Client: The target is the DUF5082 domain-containing protein from Virgibacillus necropolis.

Target sequence: MLSDTDFLQSAFAIISSRSSEAEEKLDRLRRAKQNILNEQSSSMSEIRNIHQPTLDALWNGSRANLYDDSRDEAHHTMESIVNDYDHYIQQIEWQITQLNLQKSALGIASSIAHTADELMEQGEEALEELSSTITDLKARLL

Starting minibinder: QRLSLPERARANPSPEIQQYLRRVRALSRARGDDDLEERAERFAEAFSIAQMIRTSDDPEEVAEVKAWFAE

This is the structural model for those sequences.
């Protein structure tokens, strides 16, 4: 009885702490994702600015040809940078998914901990069910 | 004495290209590719010269830029 009470109090504290940590990480990841999406949108706008029309029909010198080639290279370099942002977004989305799964599992553990708490109040008639419920809770938190 | 077009571009670079340079400098450091940064700096200088066609109020400067690219 004292051992089960001590464990249950510890379980509530663990669940609360882990849930809070997961939510803080989720908030940081959501902000990071939004910042990367903003940078990706800004980079797409910069690609368009690099290609803004000048007097292209009148460009006929070797410096103009070199400039055209360099502008094409700058375009490809920016596309590479934009594609790298996609990779980072996918990594963040995977981590958000894992943290949401963890929060769901903690919600189930919380429900089981509350059931154990209720069974503890019922006394001797609930001892077998309490023992089973504590065993299940231990398996989920370890 | 009047500054050359490259000297004027370096003194007053086009603001439109500055974020591109920032991003490419970071990429060059991450990859260890010094040639990429050098090419990007030369492009940004030429871009700043070309933008004078749109931004300069001096028709002689606009003609100078066109002649420079016509080399």
């Amino acid at each position: 009885m004292l051992s089960d009470t001590d464990f249950l109090q510890s379980a509530f504290a663990i669940i609360s702490s882990r849930s809070s940590e997961a939510e803080e990480k989720l908030d940081r990841l959501r902000r990071a994702k939004q910042n990367i999406l903003n940078e990706q949108s800004s980079s797409m706008s910069e690609i368009r600015n690099i290609h803004q029309p000048t007097l292209d029909a009148l460009w006929n010198g070797s410096r103009a040809n070199l400039y055209d080639d360099s502008r094409d290279e700058a375009h490809h370099t920016m596309e590479s940078i934009v594609n790298d942002y996609d990779h980072y977004i996918q990594q963040i989305e995977w981590q958000i998914t894992q943290l949401n799964l963890q929060k769901s599992a903690l919600g189930i553990a919380s429900s089981i901990a509350h059931t154990a708490d209720e069974l503890m109040e019922q006394g001797e008639e609930a001892l077998e069910e309490l023992s089973s419920t504590i065993t299940d809770l231990k398996a989920r938190l370890l | 004495q009047r500054l050359s077009l490259p000297e004027r571009a370096r003194a007053n670079p086009s603001p439109e290209i500055q974020q591109y340079l920032r991003r490419v400098r970071a990429l060059s450091r991450a990859r260890g590719d010094d040639d990429l940064e050098e090419r990007a700096e030369r492009f940004a200088e030429a871009f700043s010269i070309a933008q004078m066609i749109r931004t300069s109020d001096d028709p002689e400067e606009v003609a100078e830029v066109k002649a420079w690219f016509a080399e």

Consultant: Every structure and outcome here is predicted rather than measured.

Client: Would changing the binder's leucine 27 to alanine, isoleucine 53 to serine and lysine 66 to asparagine help or hurt?

Consultant: Help, by prediction. Previously without steady contacts, positions 53 and 66 now meet target Trp59. Asn66 hydrogen-bonds to it and also touches neighbouring Leu58, while Ala27 still meets target Ile81. The new contacts may explain the gain. This becomes the parent, the design that substitutions build on until another beats it.

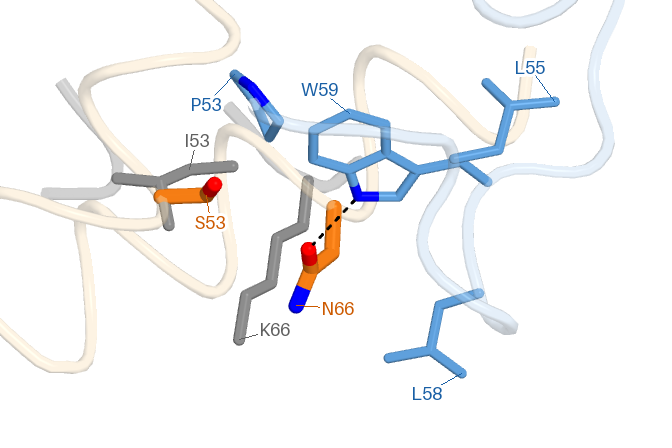
Lysine 66 to asparagine and isoleucine 53 to serine near target Leu58 and Trp59, with old side chains gray, new ones orange and target residues blue. Throughout, dashed lines are the polar contacts of just the one model drawn; a bond that most other predictions lack is treated as absent in the text.

Client: How would you describe the impact of arginine 23 to lysine, phenylalanine 47 to tyrosine and serine 53 to alanine?

Consultant: Negligible, the predictions suggest, so the parent stays. These conservative substitutions preserve much of the chemistry: Lys23 keeps the salt bridges to target Glu39 and Glu46, and the other two keep their partners.

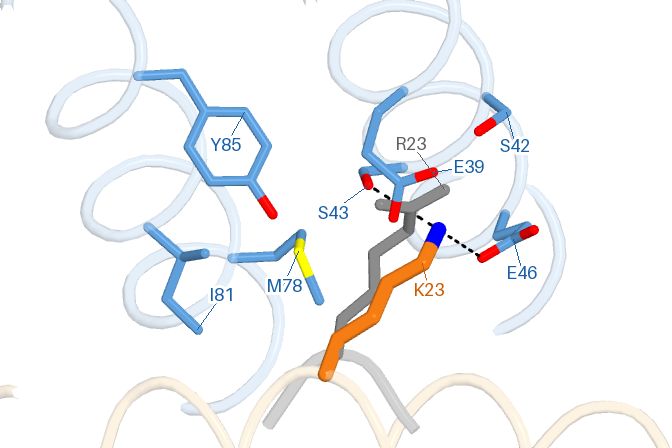
Arginine 23 to lysine near target Glu39, Ser43 and Glu46.

Client: How do tyrosine 20 to leucine, phenylalanine 43 to tyrosine and tryptophan 68 to methionine change affinity?

Consultant: They lower predicted affinity sharply. In the parent, Tyr20 and Phe43 meet around target Ala74, and Trp68 lies against target Arg63. The variant cannot be placed reliably, so its contacts offer no explanation.

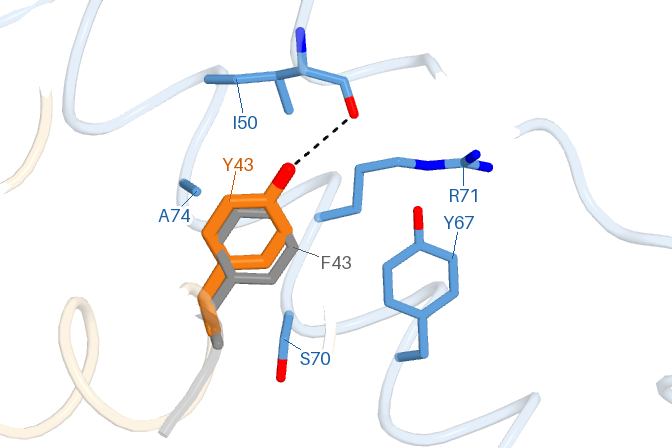
Phenylalanine 43 to tyrosine near target Tyr67, Ser70 and Ala74.

Client: Is changing leucine 36 to valine, glutamine 51 to aspartate and arginine 54 to glutamine harmful or helpful?

Consultant: Harmful, as modelled. Gln51 touches target Pro53 and hydrogen-bonds to the target backbone at Gln52; the shorter aspartate does neither. That may be the cost, since Val36 and Gln54 keep their contacts.

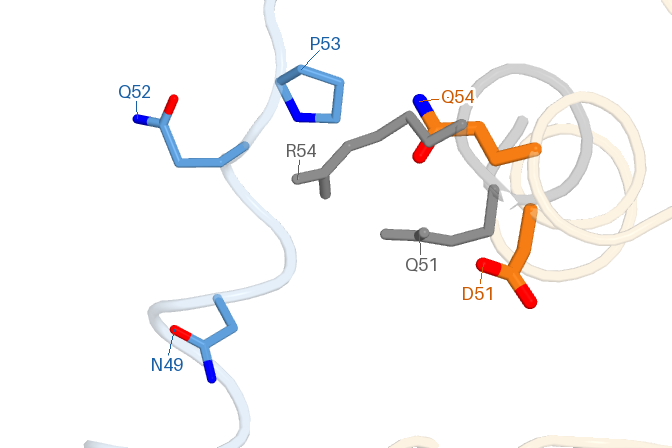
Glutamine 51 to aspartate and arginine 54 to glutamine near target Gln52 and Pro53.

Client: With arginine 31 to isoleucine, phenylalanine 47 to alanine and valine 65 to isoleucine, is the binder stronger or weaker?

Consultant: Weaker, by prediction. Ile31 cannot reproduce arginine's bonds to target Ser80 and Asp84, and little Ala47 gives up most of the packing against target Ile50 and Tyr67. Either loss could matter. Position 65 still only grazes the target.

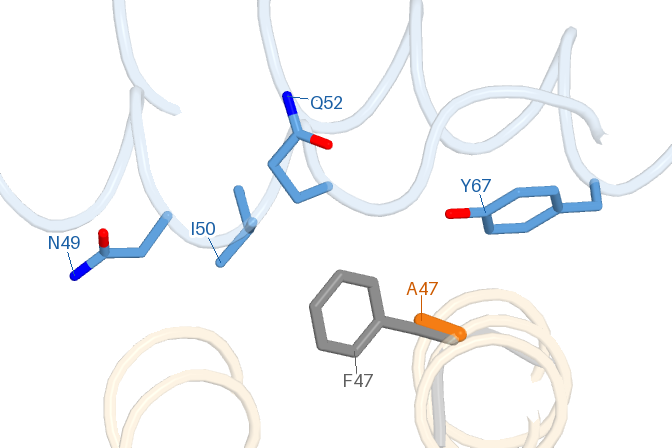
Phenylalanine 47 to alanine near target Ile50 and Tyr67.

Client: Would arginine 22 to proline, arginine 23 to glutamate and asparagine 66 to leucine help or hurt?

Consultant: Hurt badly, with no dependable complex predicted. Both arginines pair with target Glu39, which Glu23 would probably repel. Proline may also disrupt the binder's second helix, and leucine lacks asparagine's hydrogen-bonding side chain.

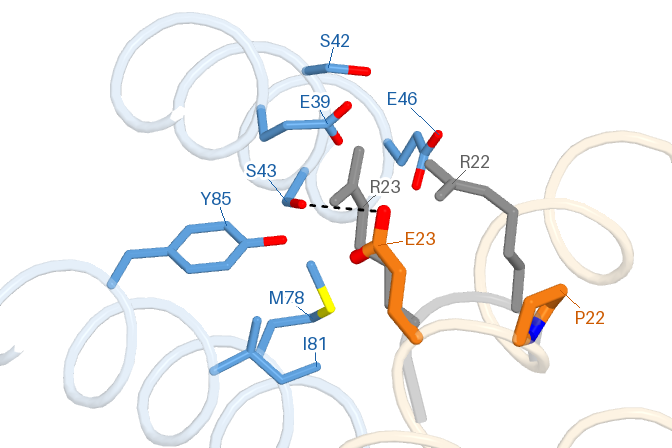
Arginine 23 to glutamate and arginine 22 to proline near target Glu39 and Glu46.

Client: What is the impact of proline 15 to arginine, glutamine 19 to arginine and phenylalanine 47 to glutamine?

Consultant: Positive in the predictions, making this the new parent. Arg19 adds a salt bridge to its position's contact with target Glu46. Gln47 retains packing against target Ile50 and Tyr67 and adds a hydrogen bond to the target's Gln52 backbone. Position 15 still has no steady partner. Both new bonds plausibly contribute.

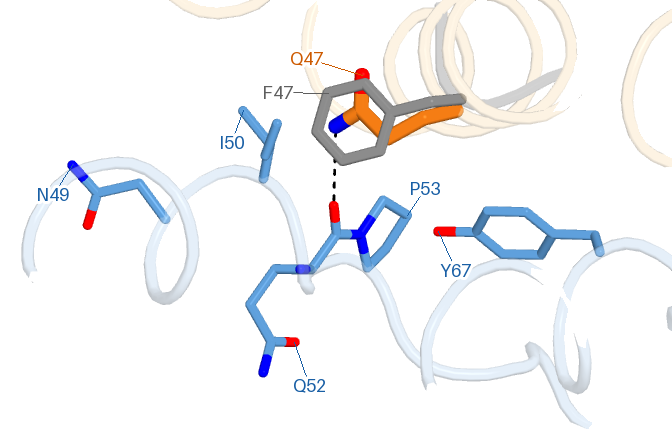
Phenylalanine 47 to glutamine near target Ile50, Gln52 and Tyr67.

Client: How do glutamate 16 to valine, alanine 50 to isoleucine and phenylalanine 69 to tyrosine change affinity?

Consultant: They are expected to lower it. Val16 loses the hydrogen bond to target Asn49, and Tyr69 loses target Tyr67 and a backbone bond to target Asn60. The binder's Ile50 keeps alanine's partners, though its bulk may crowd them.

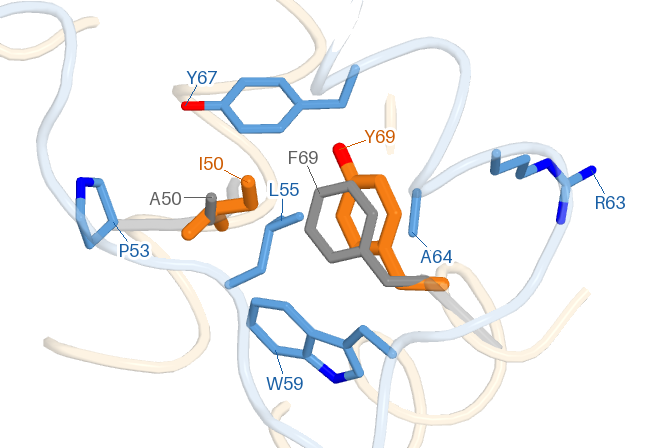
Phenylalanine 69 to tyrosine and alanine 50 to isoleucine near target Trp59 and Tyr67.

Client: Are arginine 19 to glutamate, alanine 27 to leucine and glutamine 47 to phenylalanine harmful or helpful?

Consultant: Harmful, as computed. Glu19 replaces the salt bridge to target Glu46 with like charges side by side, and Phe47 loses target Gln52 and Tyr67. Leu27 meets target Ile81 just as alanine does, making it a less likely cause.

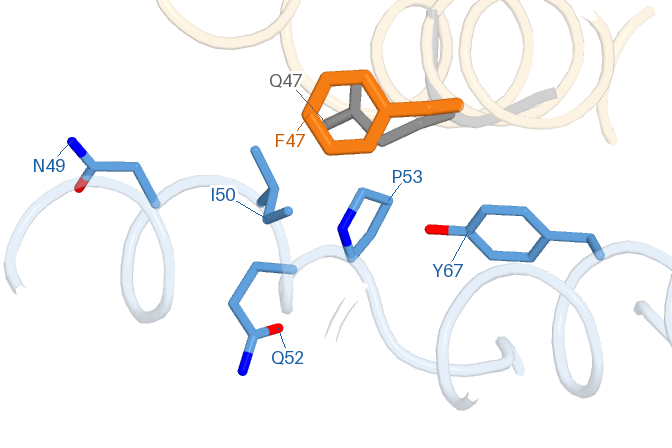
Glutamine 47 to phenylalanine near target Ile50, Gln52 and Tyr67.

Client: Would arginine 19 to lysine, tyrosine 20 to leucine and alanine 50 to tryptophan give a stronger or weaker binder?

Consultant: Far weaker in the prediction, which finds no convincing placement. Ala50 nestles among target Pro53, Trp59 and Tyr67, where tryptophan may not fit. Leu20 may sacrifice tyrosine's broad packing, while Lys19 at least conserves the charge.

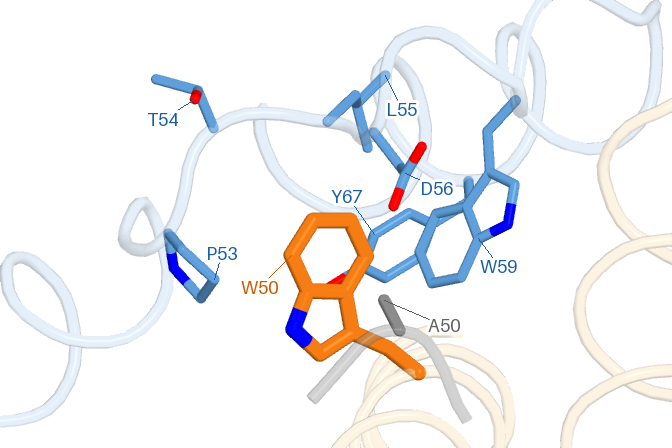
Alanine 50 to tryptophan near target Pro53, Trp59 and Tyr67.

Client: Would alanine 27 to serine, phenylalanine 69 to isoleucine and alanine 70 to methionine help or hurt?

Consultant: Hurt greatly, as modelled. Phe69 spans target Trp59, Arg63, Ala64 and Tyr67; isoleucine keeps only Trp59 and Ala64, and its backbone bonding shifts. Ser27 retains target Ile81 and Met70 settles against target Leu58, so the missing ring is the likeliest cause.

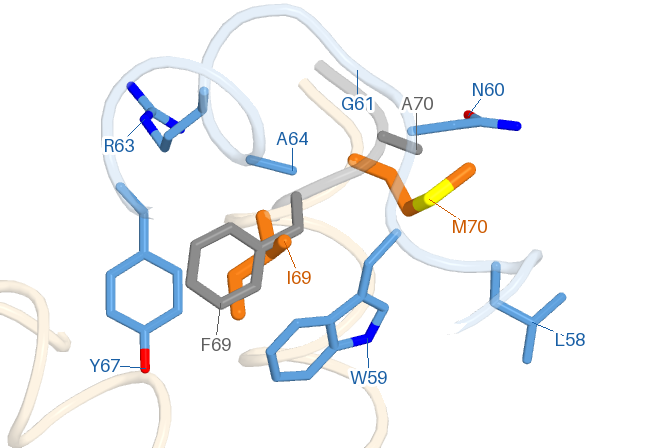
Phenylalanine 69 to isoleucine and alanine 70 to methionine near target Leu58, Trp59 and Arg63.

Client: How would you describe the impact of tyrosine 20 to leucine, alanine 70 to serine and glutamate 71 to leucine?

Consultant: Negative, by prediction. Tyr20 covers target Ile47, Ile50, Ala74 and Met78, whereas leucine reaches only Met78. Uncharged Leu71 forfeits the salt bridge to target Arg63. Position 70 remains marginal.

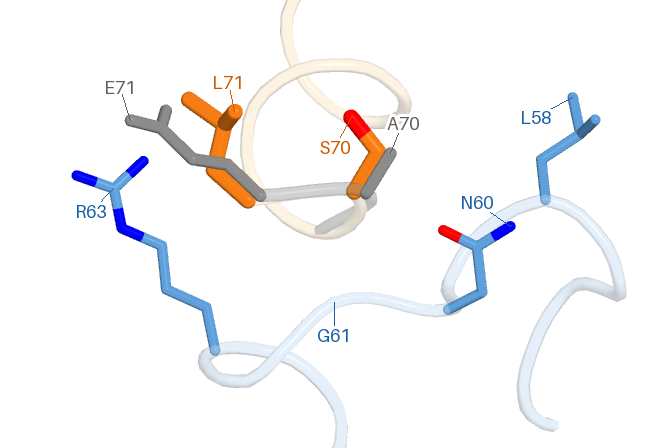
Glutamate 71 to leucine and alanine 70 to serine near target Gly61 and Arg63.

Client: What do valine 24 to leucine, valine 65 to alanine and glutamate 71 to tyrosine do to affinity?

Consultant: Computed affinity falls. Leu24 packs more fully against target Thr77 and Ile81, but Ala65 loses a faint contact with target Trp59. This round also removes the salt bridge from position 71 to target Arg63, perhaps outweighing the extra packing.

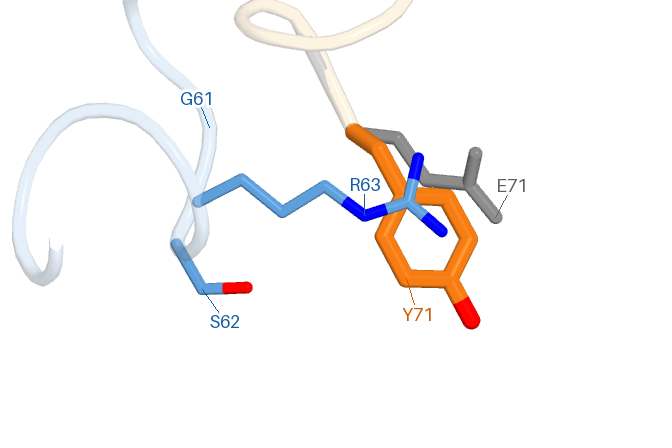
Glutamate 71 to tyrosine near target Ser62 and Arg63.

Client: Is combining arginine 19 to glutamate, alanine 46 to glycine and glutamine 47 to phenylalanine harmful or helpful?

Consultant: Harmful, the modelling suggests. Glu19 and Phe47 again lose the bonds to target Glu46 and Gln52. Without alanine's methyl group, Gly46 hardly reaches target Tyr67 and may loosen the binder's third helix.

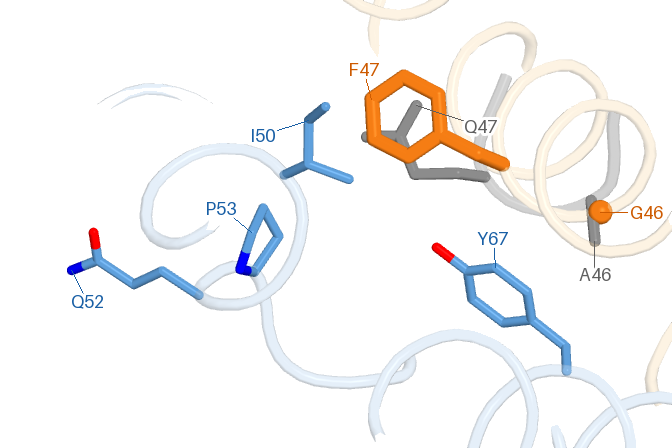
Glutamine 47 to phenylalanine and alanine 46 to glycine near target Gln52 and Tyr67.

Client: With alanine 46 to isoleucine, alanine 50 to isoleucine and asparagine 66 to phenylalanine, is binding stronger or weaker?

Consultant: Much weaker, by prediction, and the binding position becomes uncertain. Both alanines sit against target Tyr67, where branched side chains may clash. A phenylalanine ring also cannot replace asparagine's hydrogen bond to target Trp59.

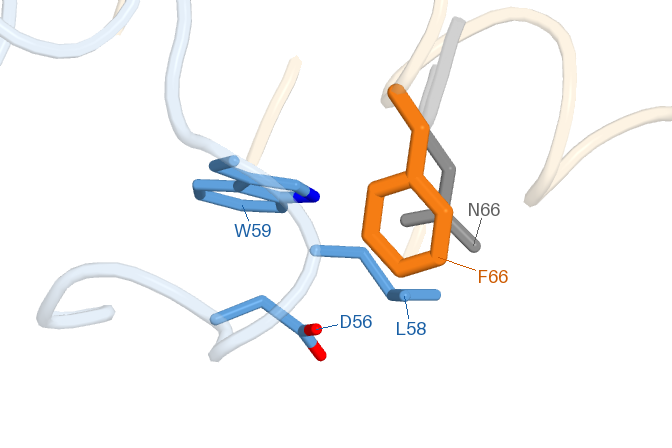
Asparagine 66 to phenylalanine, overlaid on the parent's pose, near target Leu58 and Trp59.

Client: Would alanine 46 to leucine, glutamine 47 to phenylalanine and asparagine 66 to arginine help or hurt?

Consultant: Hurt severely, as predicted. Leu46 gains contact with target Leu66, but Phe47 and Arg66 lose the hydrogen bonds to target Gln52 and Trp59, despite touching those residues. Added bulk seems a poor exchange for these polar links.

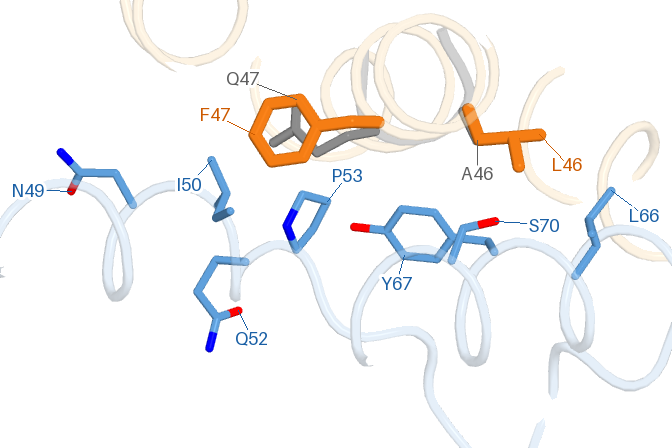
Glutamine 47 to phenylalanine and alanine 46 to leucine near target Gln52, Leu66 and Tyr67.

Client: Which design comes out best overall?

Consultant: The parent from round seven, predicted to bind far better than the start, with a confidently modelled interface. It carries Ala27, Ser53 and Asn66 from round one, plus Arg15, Arg19 and Gln47.

Final sequence: QRLSLPERARANPSREIQRYLRRVRAASRARGDDDLEERAERFAEAQSIAQMSRTSDDPEEVAEVNAWFAE

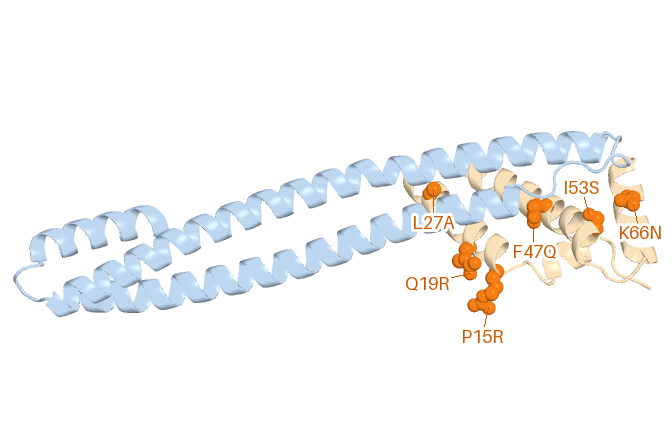
The final complex, with the target pale blue, the binder pale orange and side chains that differ from the start as orange spheres.

Client: What does this target want from a binder?

Consultant: Because substitutions come in groups, individual roles are inferred. On the binder's second helix, the predictions favor positive charges at 19, 23 and 31, facing the target's acidic Glu39, Glu46 and Asp84, with Tyr20 covering the hydrophobic patch around target Ile50 and Met78.

On the third helix, they favor keeping Phe43, small alanines at 46 and 50 against target Tyr67, and a glutamine at 47 that both packs and hydrogen-bonds. Near the binder's end, they favor polar Asn66 and aromatic Phe69 around target Trp59, and acidic Glu71 beside target Arg63.

They disfavor acids at 19 or 23, bulk at 46 or 50, losing the rings at 20 or 69, and trading hydrogen bonds or salt bridges for hydrophobic contact alone.